The binder, a 126-residue nanobody, covered a largely helical surface of the biofilm development protein YmgB/AriR from Pseudomonadota, where hydrophobic side chains lay among charged and polar ones. All structures and binding effects described here, however credible, were computed and not measured.

Target sequence: MSIHYLTDSETQNLEKVSIVLGRCVIDLLVRKKIVNTDNILSQIVAEMEKSSDSDEFQLYRTTLEFVGTLSK

Starting binder: QVQLVESGGGLVQAGGSLRLSCAASGRTFSSSSMGWFRQAQGKEREFVATILVNIGYPYYTNSVKGRFTISRDDATNTVYLQMNSLKPEDTAIYYCAAFILNLGPLGVISDIEEYWGQGTQVTVSS

Numbering runs sequentially along each chain, without an antibody scheme, and residues belong to the binder unless marked as the target's. Each variant was built from and compared with the template, the best design up to that point.

S33D, F99I and L101F together appeared in the model to impair binding. In the template, S33 of CDR1 hydrogen-bonded to target E65, while F99 and L101 of CDR3 lay against target R61 and target E65/F66, respectively. The variant could not be placed reliably. An aspartate beside a glutamate may have been repulsive, but its effect was not isolated.

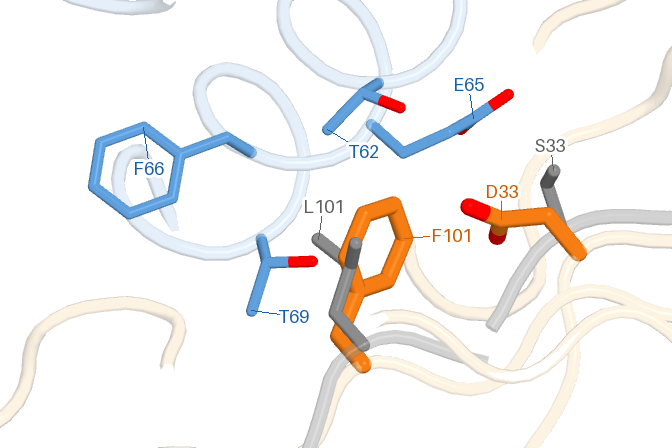
L101F and S33D near target T62, E65, F66 and T69, with old side chains gray, new ones orange and target residues blue. These views use one predicted model apiece and draw its polar contacts as dashes; the description keeps to bonds found in a majority of the models.

For L106Y in CDR3, the predicted verdict was an equivalent binder. The leucine had touched target L6, whereas the tyrosine met target H4 and hydrogen-bonded to the backbone of target S2. One contact near the target's N-terminus apparently replaced another of similar value, and the template was kept.

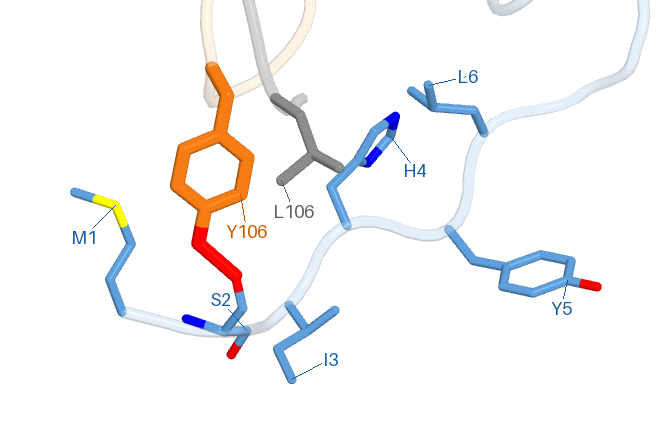
L106Y beside target residues M1 to L6.

Introducing N54H, I55Q and I109N decreased the predicted affinity. N54 and I55 of CDR2 had contacted target K72 and G68, respectively. I109 of CDR3 had rested against target N13 and F66, with a backbone hydrogen bond to the former. No dependable pose emerged, possibly because polar amides replaced both isoleucines.

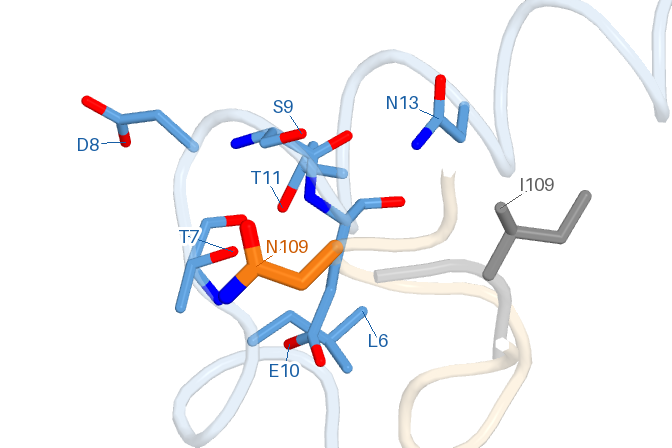
I109N laid onto the template's pose, near target L6, S9, E10 and N13.

With F99W, S110T and I112K, all in CDR3, computed binding was essentially unaltered. W99 kept target R61 and reached target E65, and K112 hydrogen-bonded to target T62, where the isoleucine had only packed. However, T110 lacked the serine's hydrogen bond to the backbone at target S9 and only grazed target E10, and I109 lost target N13. Gains and losses may have cancelled, and the variant was not retained.

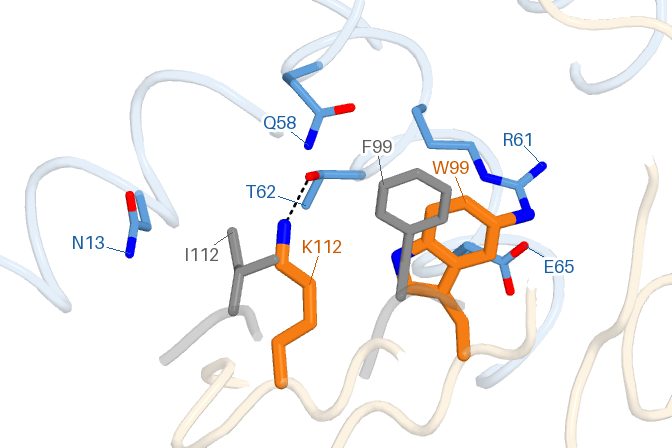
F99W and I112K with target Q58, R61, T62 and E65.

For the L52T, Y59H and L106R variant, predicted affinity declined. In CDR2, L52 had covered target L64 and E65, and Y59 had covered target L41 and V45, while L106 had touched target L6. Smaller, more polar CDR2 side chains might suit these mostly hydrophobic partners poorly, although no trustworthy pose was available to show this.

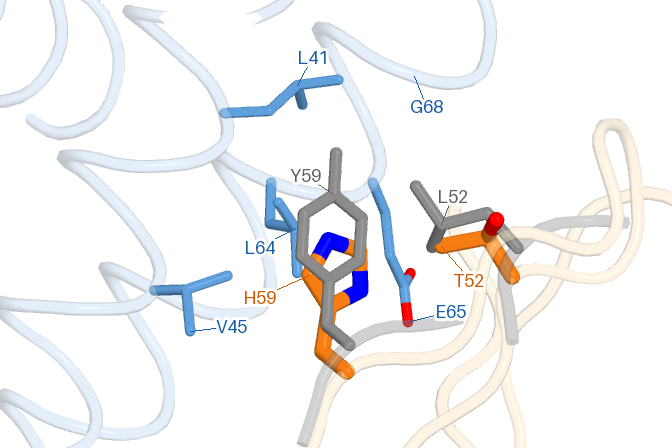
Y59H and L52T near target L41, V45, L64 and E65.

Once S33Y, F99I and I112T were introduced, the nanobody became a weaker binder in the prediction. The original residues had engaged target E65, R61 and T62, respectively, and the new arrangement was uncertain. F99I had now occurred in two unfavorable variants, but both also replaced S33, so neither position could be singled out.

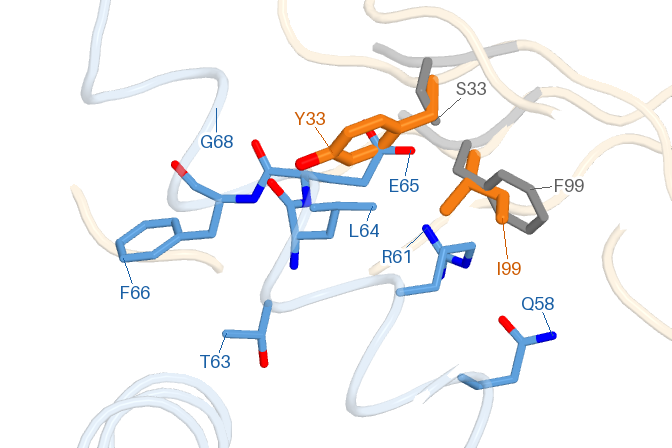
S33Y and F99I laid onto the template's pose, near target R61, L64 and E65.

S110P appeared to have little effect on modelled binding. The proline gave up the serine's contacts with target S9 and E10 and settled against target N13, L14 and F66. Nearby, I109 lost its backbone hydrogen bond to target N13. Added packing plausibly offset the lost polar interactions, and the template stood.

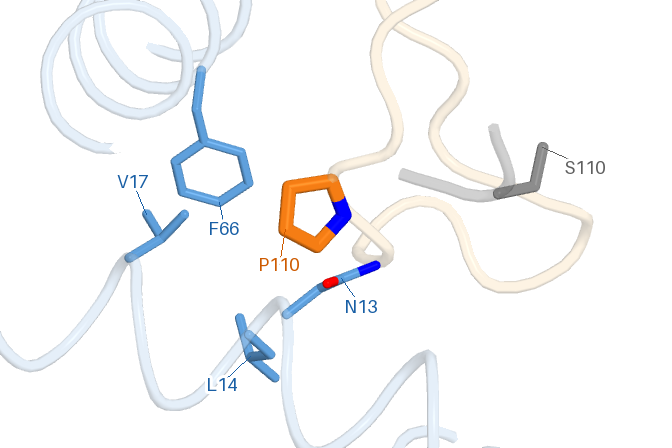
S110P with target N13, L14, V17 and F66, the old binder laid onto the new pose.

The L106G, V108G and S110R variant was predicted to be an improved binder. The glycines kept only faint contact with target L6 and E10, against which the leucine and valine had packed. R110 formed a salt bridge with target E10 and a backbone hydrogen bond involving target N13, and I109 reached target L14. Charge pairing was a likely contributor, though the glycines may also have let CDR3 settle differently. This variant became the template.

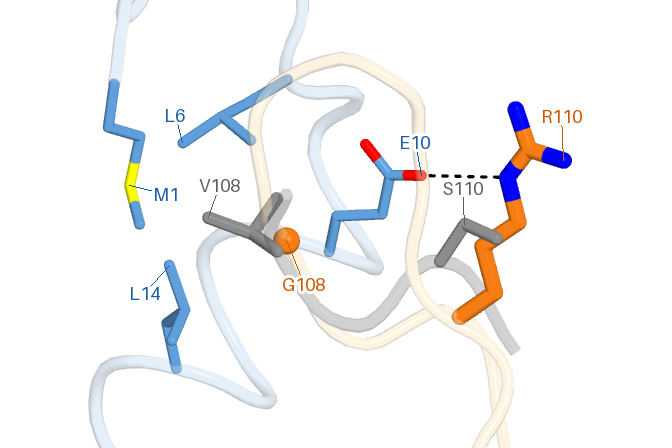
S110R and V108G near target L6, E10 and L14.

Introducing E114Y into CDR3 sharply decreased the predicted affinity and left the pose unresolved. The glutamate hydrogen-bonded to target Q58 in this template and had formed a salt bridge with target R61 in the starting design. A bulky, neutral ring presumably could not replace a carboxylate at this polar site.

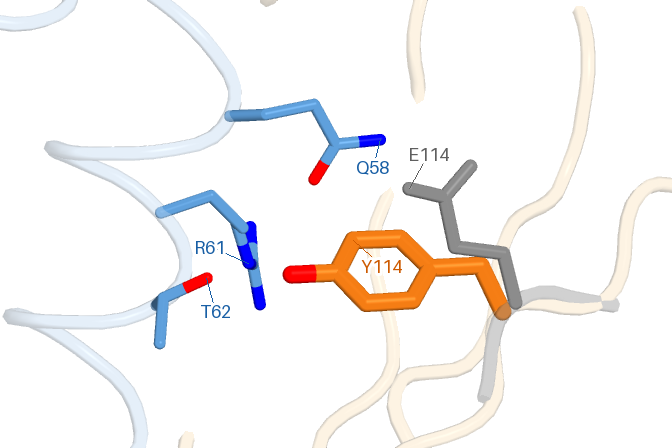
E114Y laid onto the template's pose, near target Q58, R61 and T62.

For L101W, the calculation gave much weaker binding. The leucine had fitted against target E65 and F66, whereas the tryptophan variant had no reliable placement. Together with the earlier variant containing L101F, this suggested limited room for an aromatic ring.

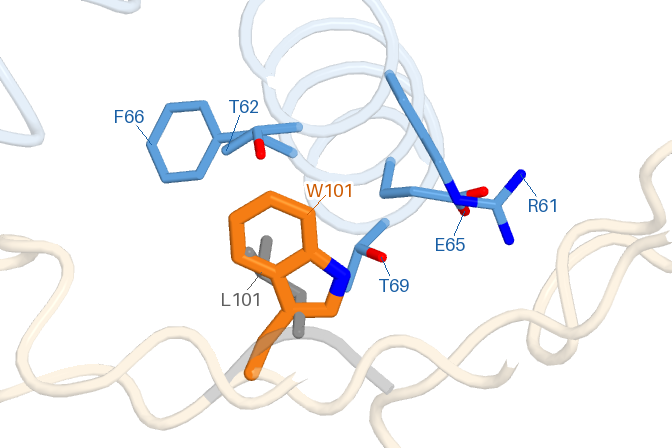
L101W among target R61, T62, E65, F66 and T69.

For the T50P, Y57W and I109V variant, predicted affinity declined steeply. In CDR2, T50 had hydrogen-bonded to target R61 and Y57 to target D38, while I109 had been nested among target N13, L14, V17, T62 and F66. Both hydroxyls were removed and the isoleucine was shortened, but without a credible pose the cost could not be apportioned.

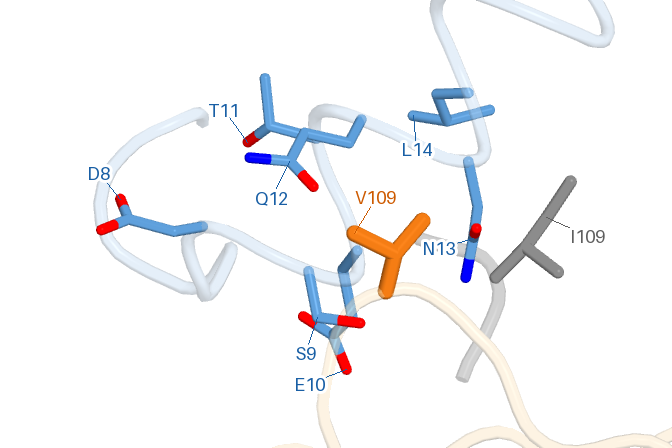
I109V laid onto the template's pose, near target E10, N13 and L14.

Once Y57F, F99S and R110L were introduced, the nanobody became a tighter binder in the model. F57 exchanged the tyrosine's hydrogen bond to target D38 for packing against target L41 and V45, a good match for a nonpolar ring. S99 hydrogen-bonded to target E65 in place of the phenylalanine's packing there and on target R61, and S32 and S33 also closed against that glutamate. L110 still touched target E10 but could not form the salt bridge. All three substitutions were carried forward.

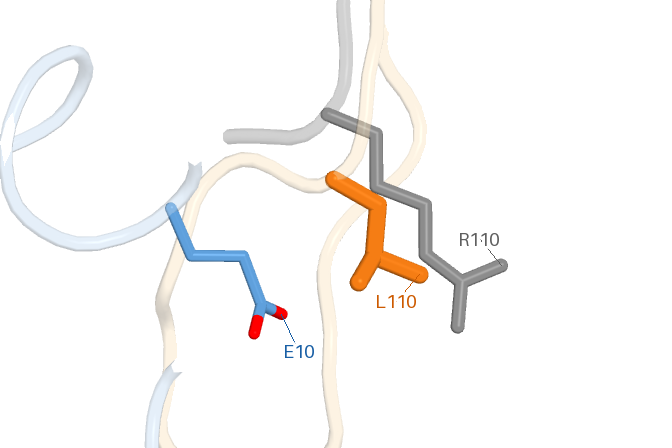
R110L beside target E10.

I55V appeared to impair modelled binding severely. The isoleucine had rested on target G68, whereas the valine only brushed that residue and target L41. Because glycine has no side chain, the binder may have needed the longer residue to reach the helix, although the penalty was large for so small a change.

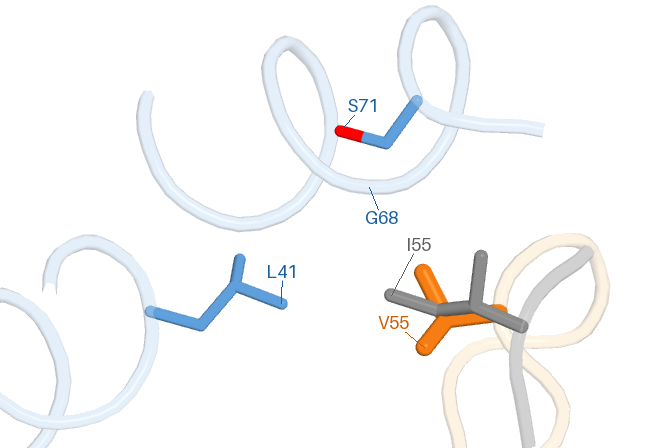
I55V near target L41, G68 and S71.

For L52Y, S99Y and I109E, the predicted verdict was a greatly impaired binder, with no convincing pose. L52 had lain against target L64 and E65, S99 had hydrogen-bonded to that glutamate, and I109 had contacted target N13, V17 and F66. The tyrosines may have crowded the area around target E65, or the new charge may have been ill suited to the hydrophobic partners of position 109.

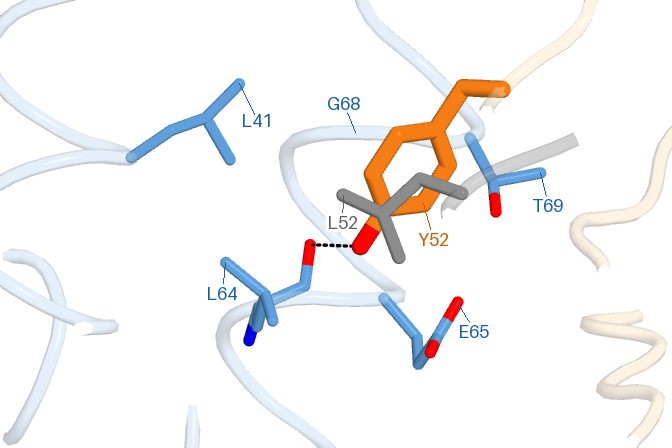
L52Y near target L41, L64, E65 and G68.

Introducing I55V, F57Y and E114P greatly decreased the predicted affinity, and the binder shifted on the target. V55 again only skimmed target G68. Y57 lost the phenylalanine's packing on target L41 and V45 and found no stable partner, and P114 touched target Q58 instead of pairing with target R61. Since I55V alone had been strongly unfavorable, the cost of the other two remained unclear.

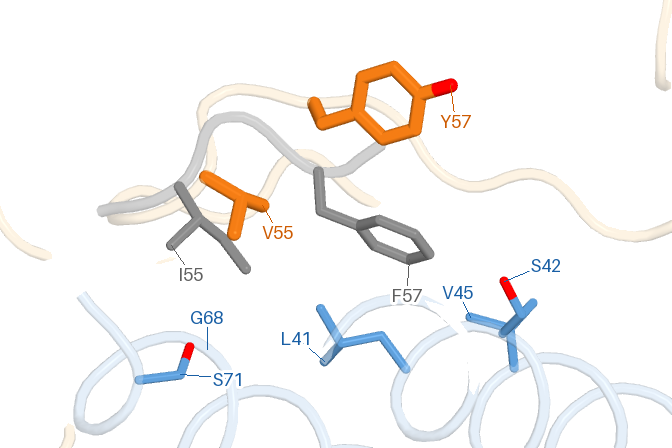
I55V and F57Y near target L41, V45, G68 and S71.

For L110R, computed binding was tighter, and the variant became the template. Like the leucine, the arginine packed against target E10, but it also restored the salt bridge. This single substitution supported the value of a positive charge here. It also implied that the earlier gain had come from Y57F, F99S or both, despite R110L.

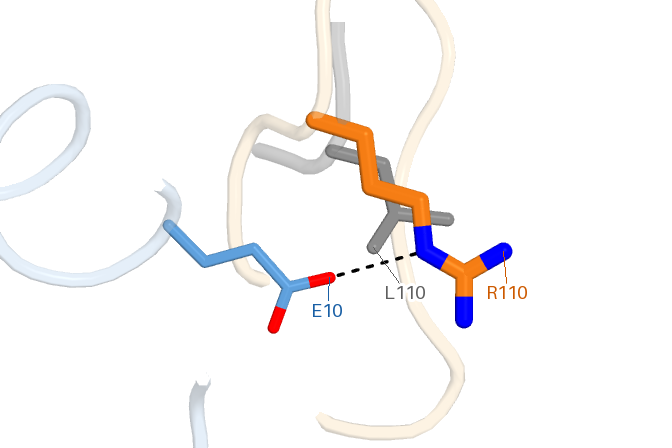
L110R beside target E10.

For the S32D, L103I and I109H variant, predicted affinity fell sharply and the pose was undetermined. S32 of CDR1 had touched target E65, L103 of CDR3 had covered target F66 and L70, and I109 had contacted target N13, V17 and F66. Repulsion from the glutamate and disturbed hydrophobic packing were both possible, and the template was kept.

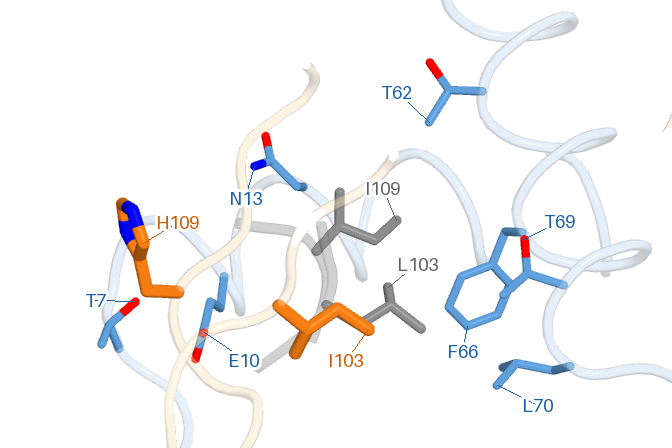
I109H and L103I laid onto the template's pose, near target N13, F66 and L70.

The best design overall carried Y57F, F99S, L106G, V108G and S110R. It was predicted to bind far better than the starting design, with moderate confidence in the modelled interface.

Final binder: QVQLVESGGGLVQAGGSLRLSCAASGRTFSSSSMGWFRQAQGKEREFVATILVNIGFPYYTNSVKGRFTISRDDATNTVYLQMNSLKPEDTAIYYCAASILNLGPGGGIRDIEEYWGQGTQVTVSS

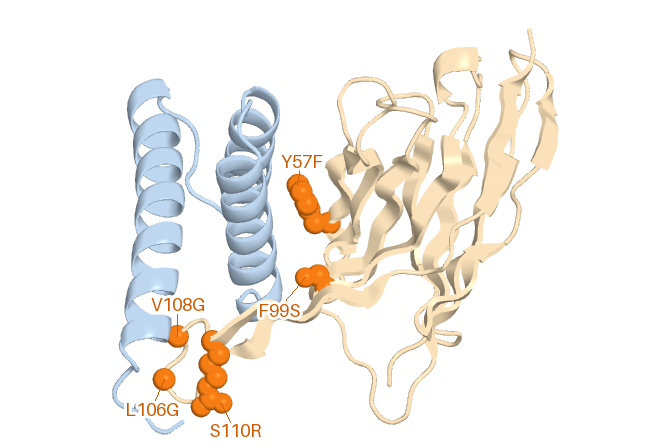
The final complex, with the target pale blue, the binder pale orange and side chains that differ from the start as orange spheres.

On this target, the predictions favored hydrophobic packing combined with matched charges. The clearest evidence, from single substitutions, supported R110 opposite target E10, E114 near target Q58 and R61, L101 against target E65 and F66, and I55 over target G68. The final model also placed L52, F57 and Y59 on the patch formed by target L41, V45, M48 and L64, and L103 and I109 around target F66. Small, neutral serines at 32, 33 and 99 surrounded target E65, although a variant with tryptophan at 99 had been tolerated. Position 106 accepted side chains of very different sizes.

The predictions disfavored shortening I55, enlarging L101 to tryptophan and replacing E114 with tyrosine. Acidic residues beside target E65 and any replacement of L52 or I109 also accompanied weaker predicted binding, but these were tested only in combination and warranted less certainty.